The starting design is a 92-residue minibinder directed at a nuclear transport factor 2 family protein from Pseudomonadota. Its structures and all effects on binding described here are predictions, and nothing has been measured.

Target: MTAADNKRIVADVFDGLSRADGRAFFDAMADDIVWIIEGQCRFSRRYEGKAAVQNELAPALFANFATDYRNTADAIIAEGDRVVVLARGEVKTVRGEDYNNSYCFVLRMRDGKIVELREYMDTALAEARLVMGNAD

Starting design: SEEDEELMELVEELMEALEEGGVEEKYERLKEFLERMEESEENREVLGIGRRAVHLVEQFRKSDPDSWMAEEYRRFAKAELRKLLEKLERRQ

Structure prediction before any mutation:
């Protein structure tokens, strides 16, 4: 698949995410996806496999949210098998605070699927707004 | 304990309702049970997981039932309820 094909797939994913609809995103994940949250916050970790994303990362993350989580792409840049997305999140937490993080996602594509997602974001904000695992 | 066994039963009933329907009654019963539990160090972890699960069920209930996001909230809630059962089983 070309870089243009990959860009189109990722643009479709973020079109859904901008409306809090993750269907295209989860369908685009390879079963063996590796999701890497960089930095040093409580969510910073390597999640191996689509099952880990669905059963470990997503439930812990979404338990923090009181409103629809929207993620809007500001820019999508594709070259070779990589797509880079500059994006902004919008959501309120269960404590009534904004968690409007800024993201750089570096995606590696194979056969129209996301096989690696490397996430860079404001870890200071994530630490200030999100909890993980057991309650506070 | 009797309290733990009652909580486990409520959790199992809500998990079944998430598959089969009738979520509203089971959700309210679990929510009320957690609200009555003692805020103790012994209960801290169980209450934390339980509150997250109840919140995820609430998000499921508020979602358009035909939406993909409703299906995801159902899955998230079940994942947390499973964790709660595991914790309760371990402290017996």
């Amino acid at each position: 698949m070309t870089a243009a094909d990959n860009k189109r797939i990722v643009a479709d994913v973020f079109d859904g995410l901008s409306r809090a609809d993750g269907r295209a995103f989860f369908d685009a994940m390879a079963d063996d996806i590796v999701w890497i949250i960089e930095g040093q916050c409580r969510f910073s970790r390597r999640y191996e496999g689509k099952a880990a994303v669905q059963n470990e990362l997503a439930p812990a993350l979404f338990a923090n949210f009181a409103t629809d989580y929207r993620n809007t792409a500001d820019a999508i840049i594709a070259e070779g098998d990589r797509v880079v997305v500059l994006a902004r999140g919008e959501v309120k937490t269960v404590r009534g605070e904004d968690y409007n993080n800024s993201y750089c996602f570096v995606l590696r594509m194979r056969d129209g699927k996301i096989v690696e997602l490397r996430e860079y974001m404001d870890t200071a904000l994530a630490e200030a707004r999100l909890v993980m695992g057991n309650a506070d | 304990s009797e309290e733990d066994e009652e909580l486990m039963e409520l959790v199992e009933e809500l998990m079944e309702a998430l598959e089969e329907g009738g979520v509203e009654e089971k959700y309210e019963r679990l929510k009320e049970f957690l609200e009555r539990m003692e805020e103790s160090e012994e209960n801290r972890e169980v209450l934390g997981i339980g509150r997250r699960a109840v919140h995820l069920v609430e998000q499921f209930r508020k979602s358009d039932p035909d939406s993909w996001m409703a299906e995801e909230y159902r899955r998230f809630a079940k994942a947390e309820l499973r964790k709660l059962l595991e914790k309760l089983e371990r402290r017996q």

The binder rests on the target through its third and fourth helices. On helix 3, L56 lies against target F62 and A63. R52 meets target A63 and G133, hydrogen bonding to the G133 backbone, while H55 meets target A63 and V94 and hydrogen bonds to the backbone of target F65. On helix 4, W68 covers target G22, R23 and F26, M69 touches target F62, F76 spans target A58, P59 and F62, and A79 sits against target P59. Each round changes the incumbent, the best design so far, and is compared with it.

Round 1 tests Q59W/E80L, and computed binding falls sharply. Originally binder Q59 grazes target F65 and A66, and binder E80 grazes target P59. With these polar side chains made hydrophobic, the binder has no reliable placement, so the loss cannot be traced to either change.

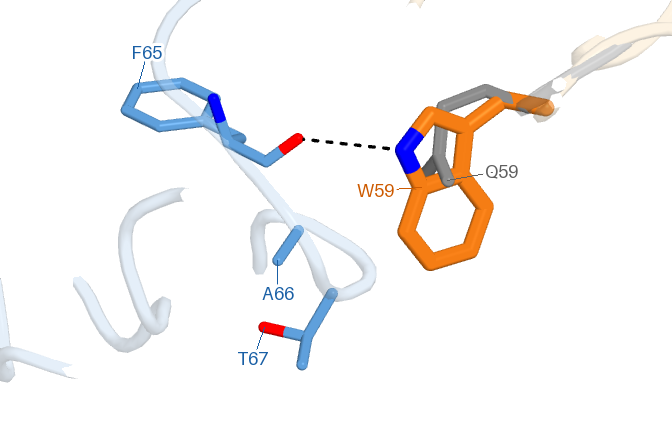
Q59W near target F65, A66 and T67, with the old side chain in gray, the new one in orange and target residues in blue. These views use one predicted model apiece and draw its polar contacts as dashes; some don't hold up in repeat predictions, and the text doesn't count them.

Round 2, W68Q, is expected to reduce affinity. The binder's tryptophan covers target G22, R23 and F26, whereas glutamine reaches only R23. A slim polar side chain probably buries less of this patch than a broad ring does.

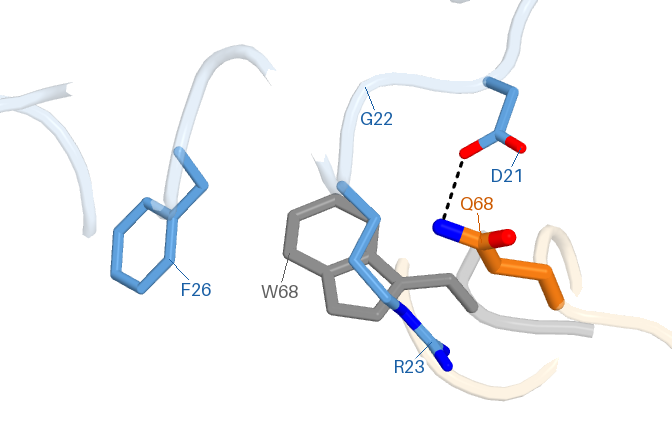
W68Q beside target G22, R23 and F26.

With R44L/R52H/Q59K in round 3, computed binding is essentially unchanged. On the binder, H52 keeps the arginine's contacts with target A63 and G133 and adds target V131, but lacks the hydrogen bond. Binder L44 newly meets target A135, binder I49 reaches target G133, and binder K59 hydrogen bonds to the backbone of target A66. Gains and losses may cancel, and the starting design remains the incumbent.

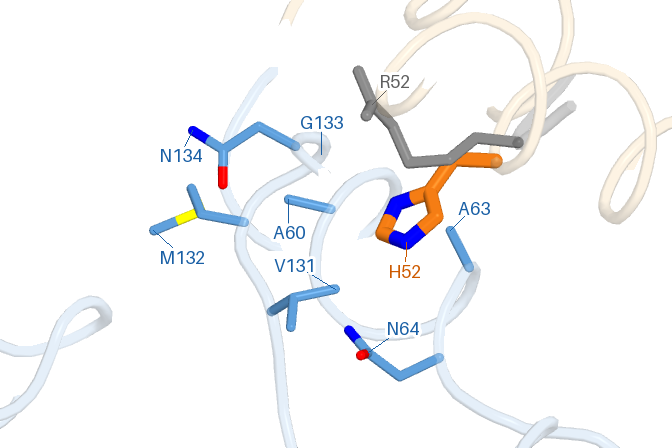
R52H among target A63, V131 and G133.

Round 4 brings L56M/F76V, which is expected to be a much weaker binder. Methionine keeps target F62 but gives up A63, and valine retains only target P59 of the surface that phenylalanine covered. Binder H55 also leaves target V94. New contacts at the edges apparently do not repay this thinning of the central hydrophobic packing.

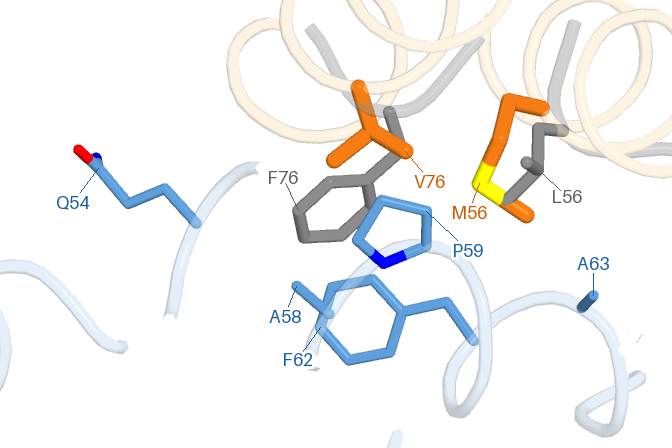
L56M and F76V facing target A58, P59, F62 and A63.

L56V alone, in round 5, is expected to reduce affinity greatly. Leucine fits against target F62 and A63, but with valine the binder cannot be placed with confidence. Valine is shorter and branches next to the backbone, so it plausibly cannot fill the same space.

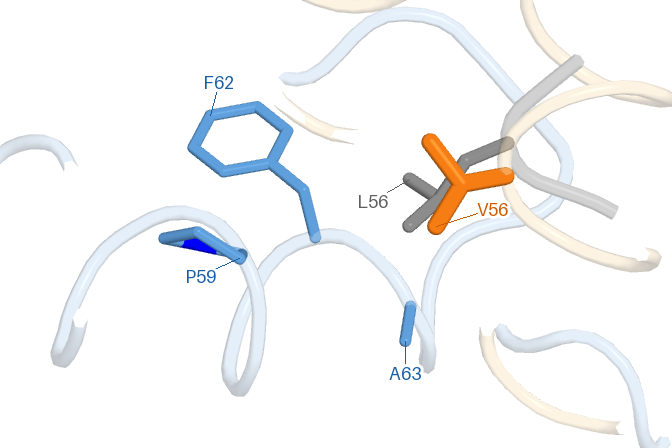
L56V near target P59, F62 and A63.

In round 6, W68Y/Y73E/R75Q sends computed binding far down. It replaces the binder tryptophan that covers target G22, R23 and F26, along with side chains that only brush target F62 and Q54. No dependable complex emerges, and the three changes cannot be separated.

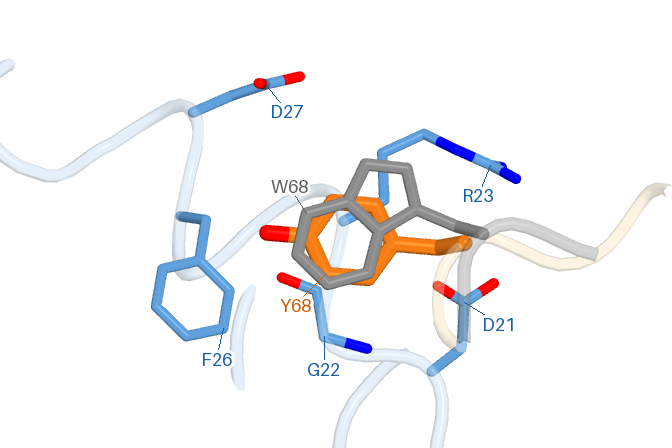
W68Y near target G22, R23 and F26, with the variant laid onto the earlier design's pose.

Round 7 tests R51K/E72Q, and computed binding goes up. The contacts do not explain why. Binder position 51 has no lasting target contact before or after, binder position 72 loses its faint touch on target Q54, and binder R52 loses its hydrogen bond to target G133. This design becomes the incumbent.

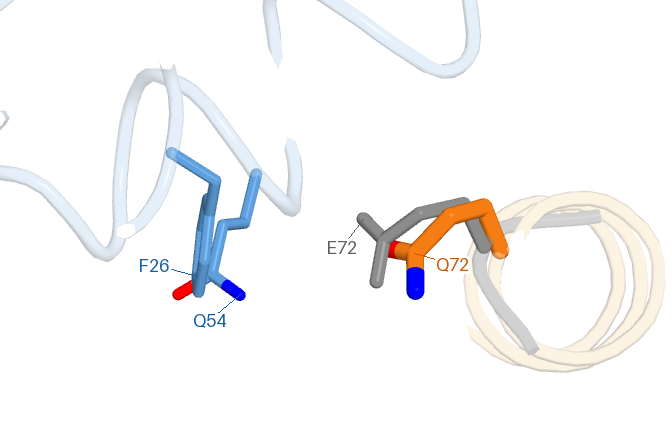
E72Q near target F26 and Q54.

The pair L56E/A79I, in round 8, is expected to be a far weaker binder. In the incumbent, binder L56 sits against target P59, F62 and A63, whereas glutamate only skims P59. A carboxylate is a poor match for that nonpolar surface and is a likely cause. However, binder I79 also loosens the alanine's contact with target N55, to which binder R75 now hydrogen bonds.

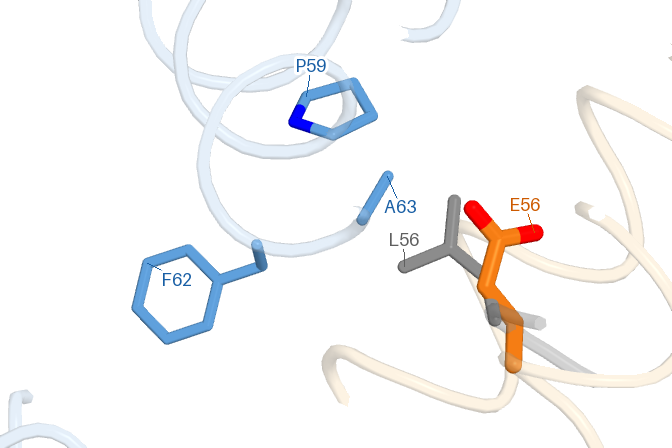
L56E facing target P59, F62 and A63.

Computed binding drops steeply with L56I/F76I in round 9. Binder I56 makes only glancing contact with target F62 and A63, and binder I76 no longer reaches target A58. The binder shifts, and its Y73, A79 and E80 lose their packing. Both new side chains are hydrophobic, which suggests that this surface also selects for shape.

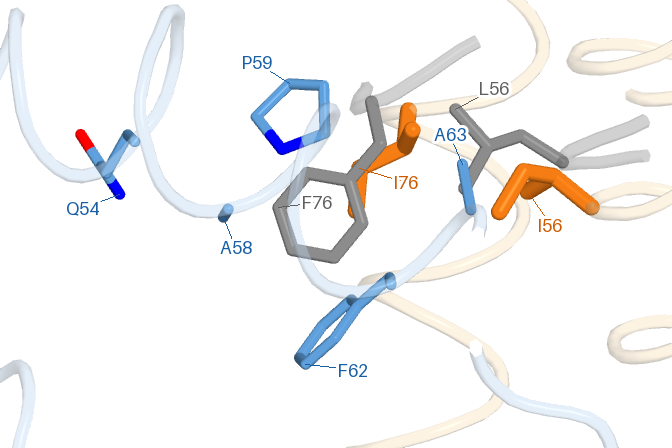
L56I and F76I beside target A58, P59, F62 and A63.

Round 10, R44E, is expected to reduce affinity. The binder's arginine brushes target N134 and A135, while glutamate makes no persistent contact. Target D136 lies nearby, so the new negative charge may be repelled, though no direct contact shows this.

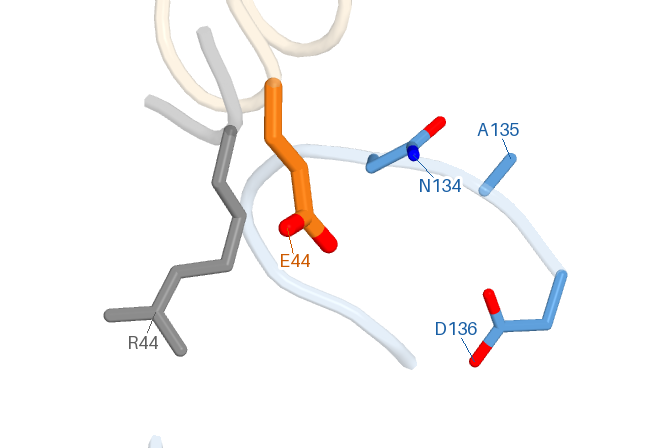
R44E near target N134, A135 and D136.

In round 11, E80K lowers computed binding. Both side chains lie against target P59, but binder A79 loses its contact with target N55. The proline offers no charge for lysine to pair with, and the contacts give little further explanation.

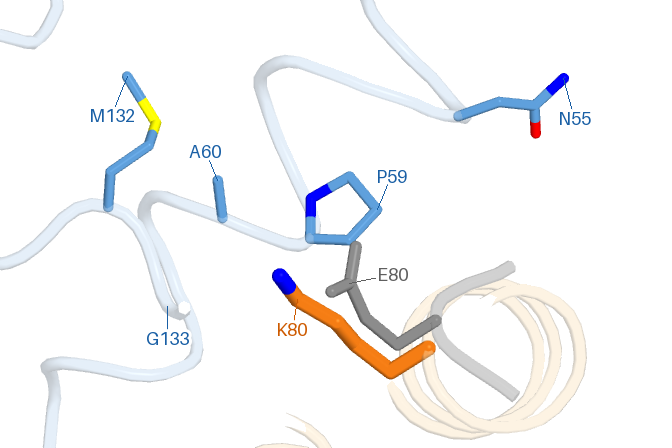
E80K beside target N55 and P59.

Round 12 introduces H55N/Q59R, which is expected to enhance affinity. Binder N55 gives up the histidine's packing but hydrogen bonds to the backbone of target A63 as well as F65. Where binder Q59 only grazed the target, R59 lies along target A66 and T67, hydrogen bonds to the A66 backbone and forms a salt bridge with target D68. Exposed backbone and an acidic side chain plausibly make this loop a good partner for hydrogen-bond donors and positive charge. Neither change is tested alone, and both pass into the new incumbent.

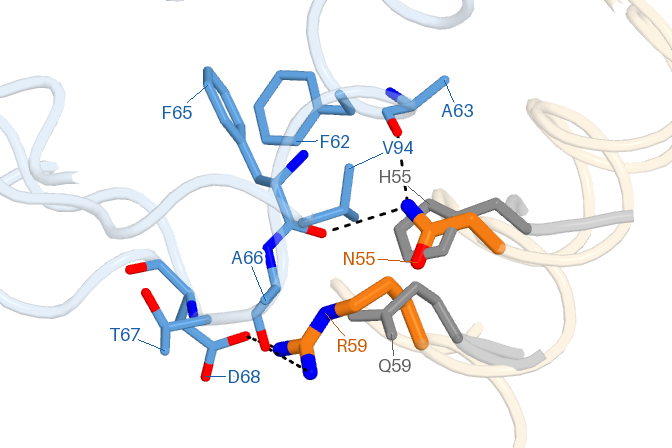
H55N and Q59R along target A63, F65, A66, T67 and D68.

W68Y/Y73K, in round 13, is expected to be a much weaker binder. Binder Y68 keeps target G22 and R23 but misses F26. Binder K73 forms a salt bridge with target D68, which Y73 only brushed, while binder R59 loses its hydrogen bond to target A66. The uncovered F26 or the disturbed loop contact could be responsible. As in round 6, positions 68 and 73 change together, so tyrosine cannot be singled out.

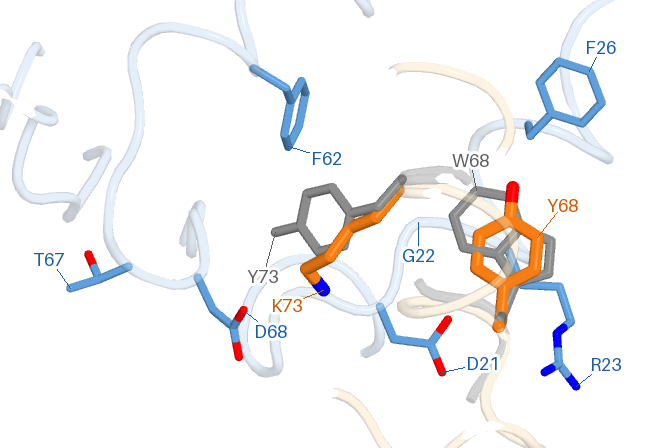
W68Y and Y73K with target G22, R23, F26, F62 and D68.

Round 14 tests E80L alone, and computed binding rises. Leucine meets target P59 just as glutamate does, but a nonpolar side chain probably suits the proline ring better than either charged one tried. The result also points to Q59W as the likelier problem in round 1, although the background differs. E80L joins the incumbent.

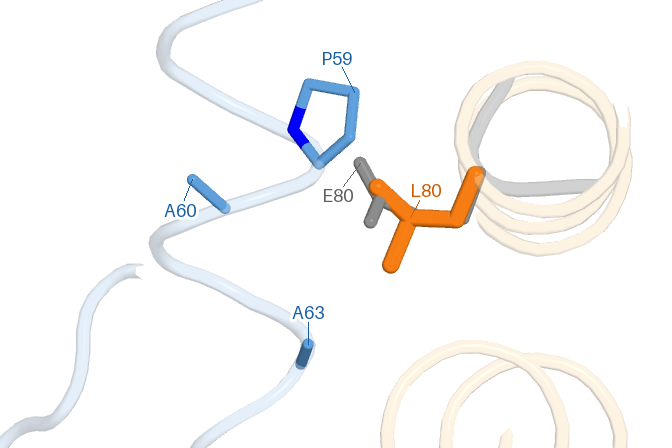
E80L near target P59, A60 and A63.

In round 15, L56F is expected to cut affinity severely. Phenylalanine still touches target F62 and A63, but the neighboring binder N55 loses its hydrogen bonds to the target backbone and its contact with target V94. The larger ring may prop helix 3 away from the loop.

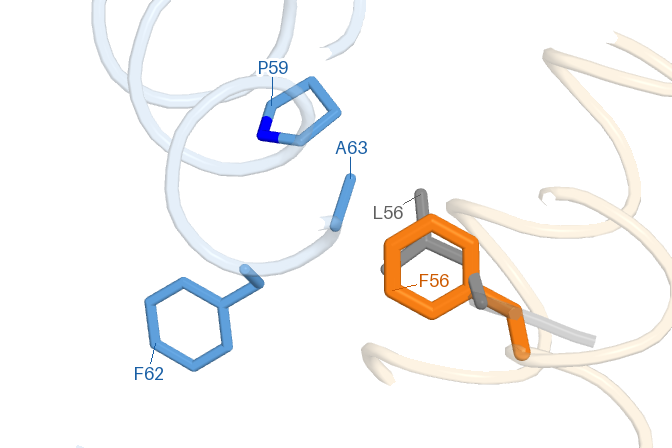
L56F against target P59, F62 and A63.

Round 16 makes E45Y/R52I, and computed binding goes down by a large margin. Binder position 45 meets target N134 either way, while binder I52 keeps target A63 but loses V131 and G133. Binder N55, L56 and L80 also lose contacts with target A63, F62 and P59, respectively. The disturbance spreads across the interface and cannot be assigned to one change.

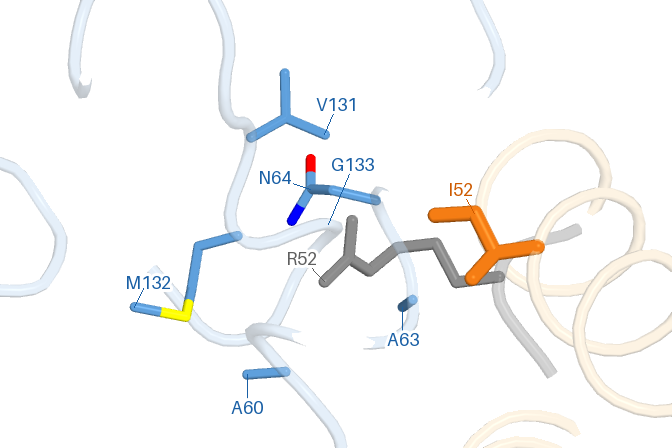
R52I near target A63, V131 and G133.

The combination R52G/W68F/F76W, in round 17, is expected to be a stronger binder. Binder F68 covers target G22, R23 and F26 as tryptophan did. Binder W76 keeps target A58, P59 and F62, and its larger ring may bury more of them. Binder G52 gives up nearly all the arginine's contacts, so their absence alone probably does not explain round 16. No single change can be credited, and all three are kept.

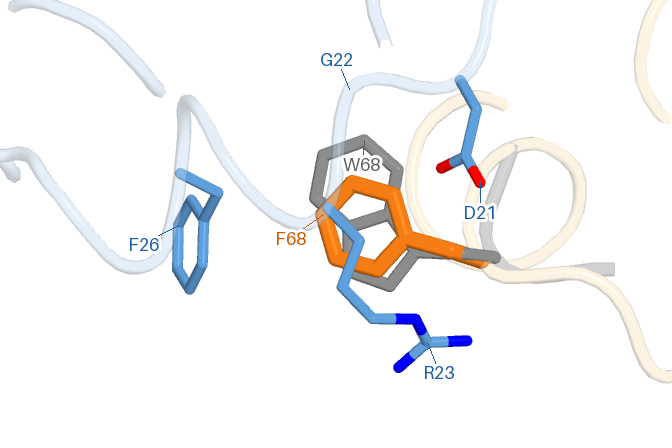
W68F beside target G22, R23 and F26.

The best design overall is therefore R51K/R52G/H55N/L56-preserving helix 3 with Q59R, joined to W68F/E72Q/F76W/E80L on helix 4. It is expected to be a far stronger binder than the starting design, and its interface is predicted with confidence. In this complex, binder Q72 hydrogen bonds to target Q54, and binder I49 touches target N134 and forms a backbone hydrogen bond with target G133. Binder E45 remains close to the like-charged target D136.

Final design: SEEDEELMELVEELMEALEEGGVEEKYERLKEFLERMEESEENREVLGIGKGAVNLVERFRKSDPDSFMAEQYRRWAKALLRKLLEKLERRQ

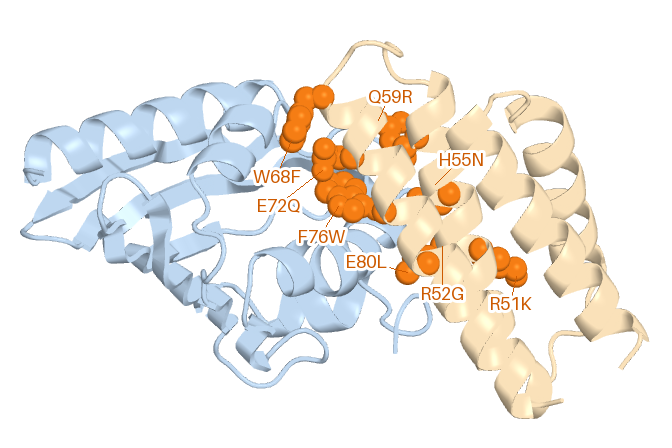
The whole final complex, with the target in pale blue, the binder in pale orange and side chains that differ from the start as orange spheres.

For this target, the predictions favor a closely fitted hydrophobic center on target A58, P59, F62 and A63. That means leucine at binder position 56, a large aromatic ring at 76 and leucine at 80. They also favor tryptophan or phenylalanine at binder position 68, covering target G22, R23 and F26. Along the target stretch from A63 to D68, the preferred pairing is asparagine at binder position 55 and arginine at 59, which supply hydrogen bonds to the backbone and a partner for the aspartate. Binder position 52 can do without a side chain, at least alongside F68 and W76.

On the binder, the predictions argue against any tested replacement of L56, glutamine at 68, glutamate at 44 and a charged side chain at 80. Tryptophan at 59, valine or isoleucine at 76, tyrosine at 68, charged residues at 73 and E45Y/R52I also warrant caution, though each appears only in combined changes that lower computed binding.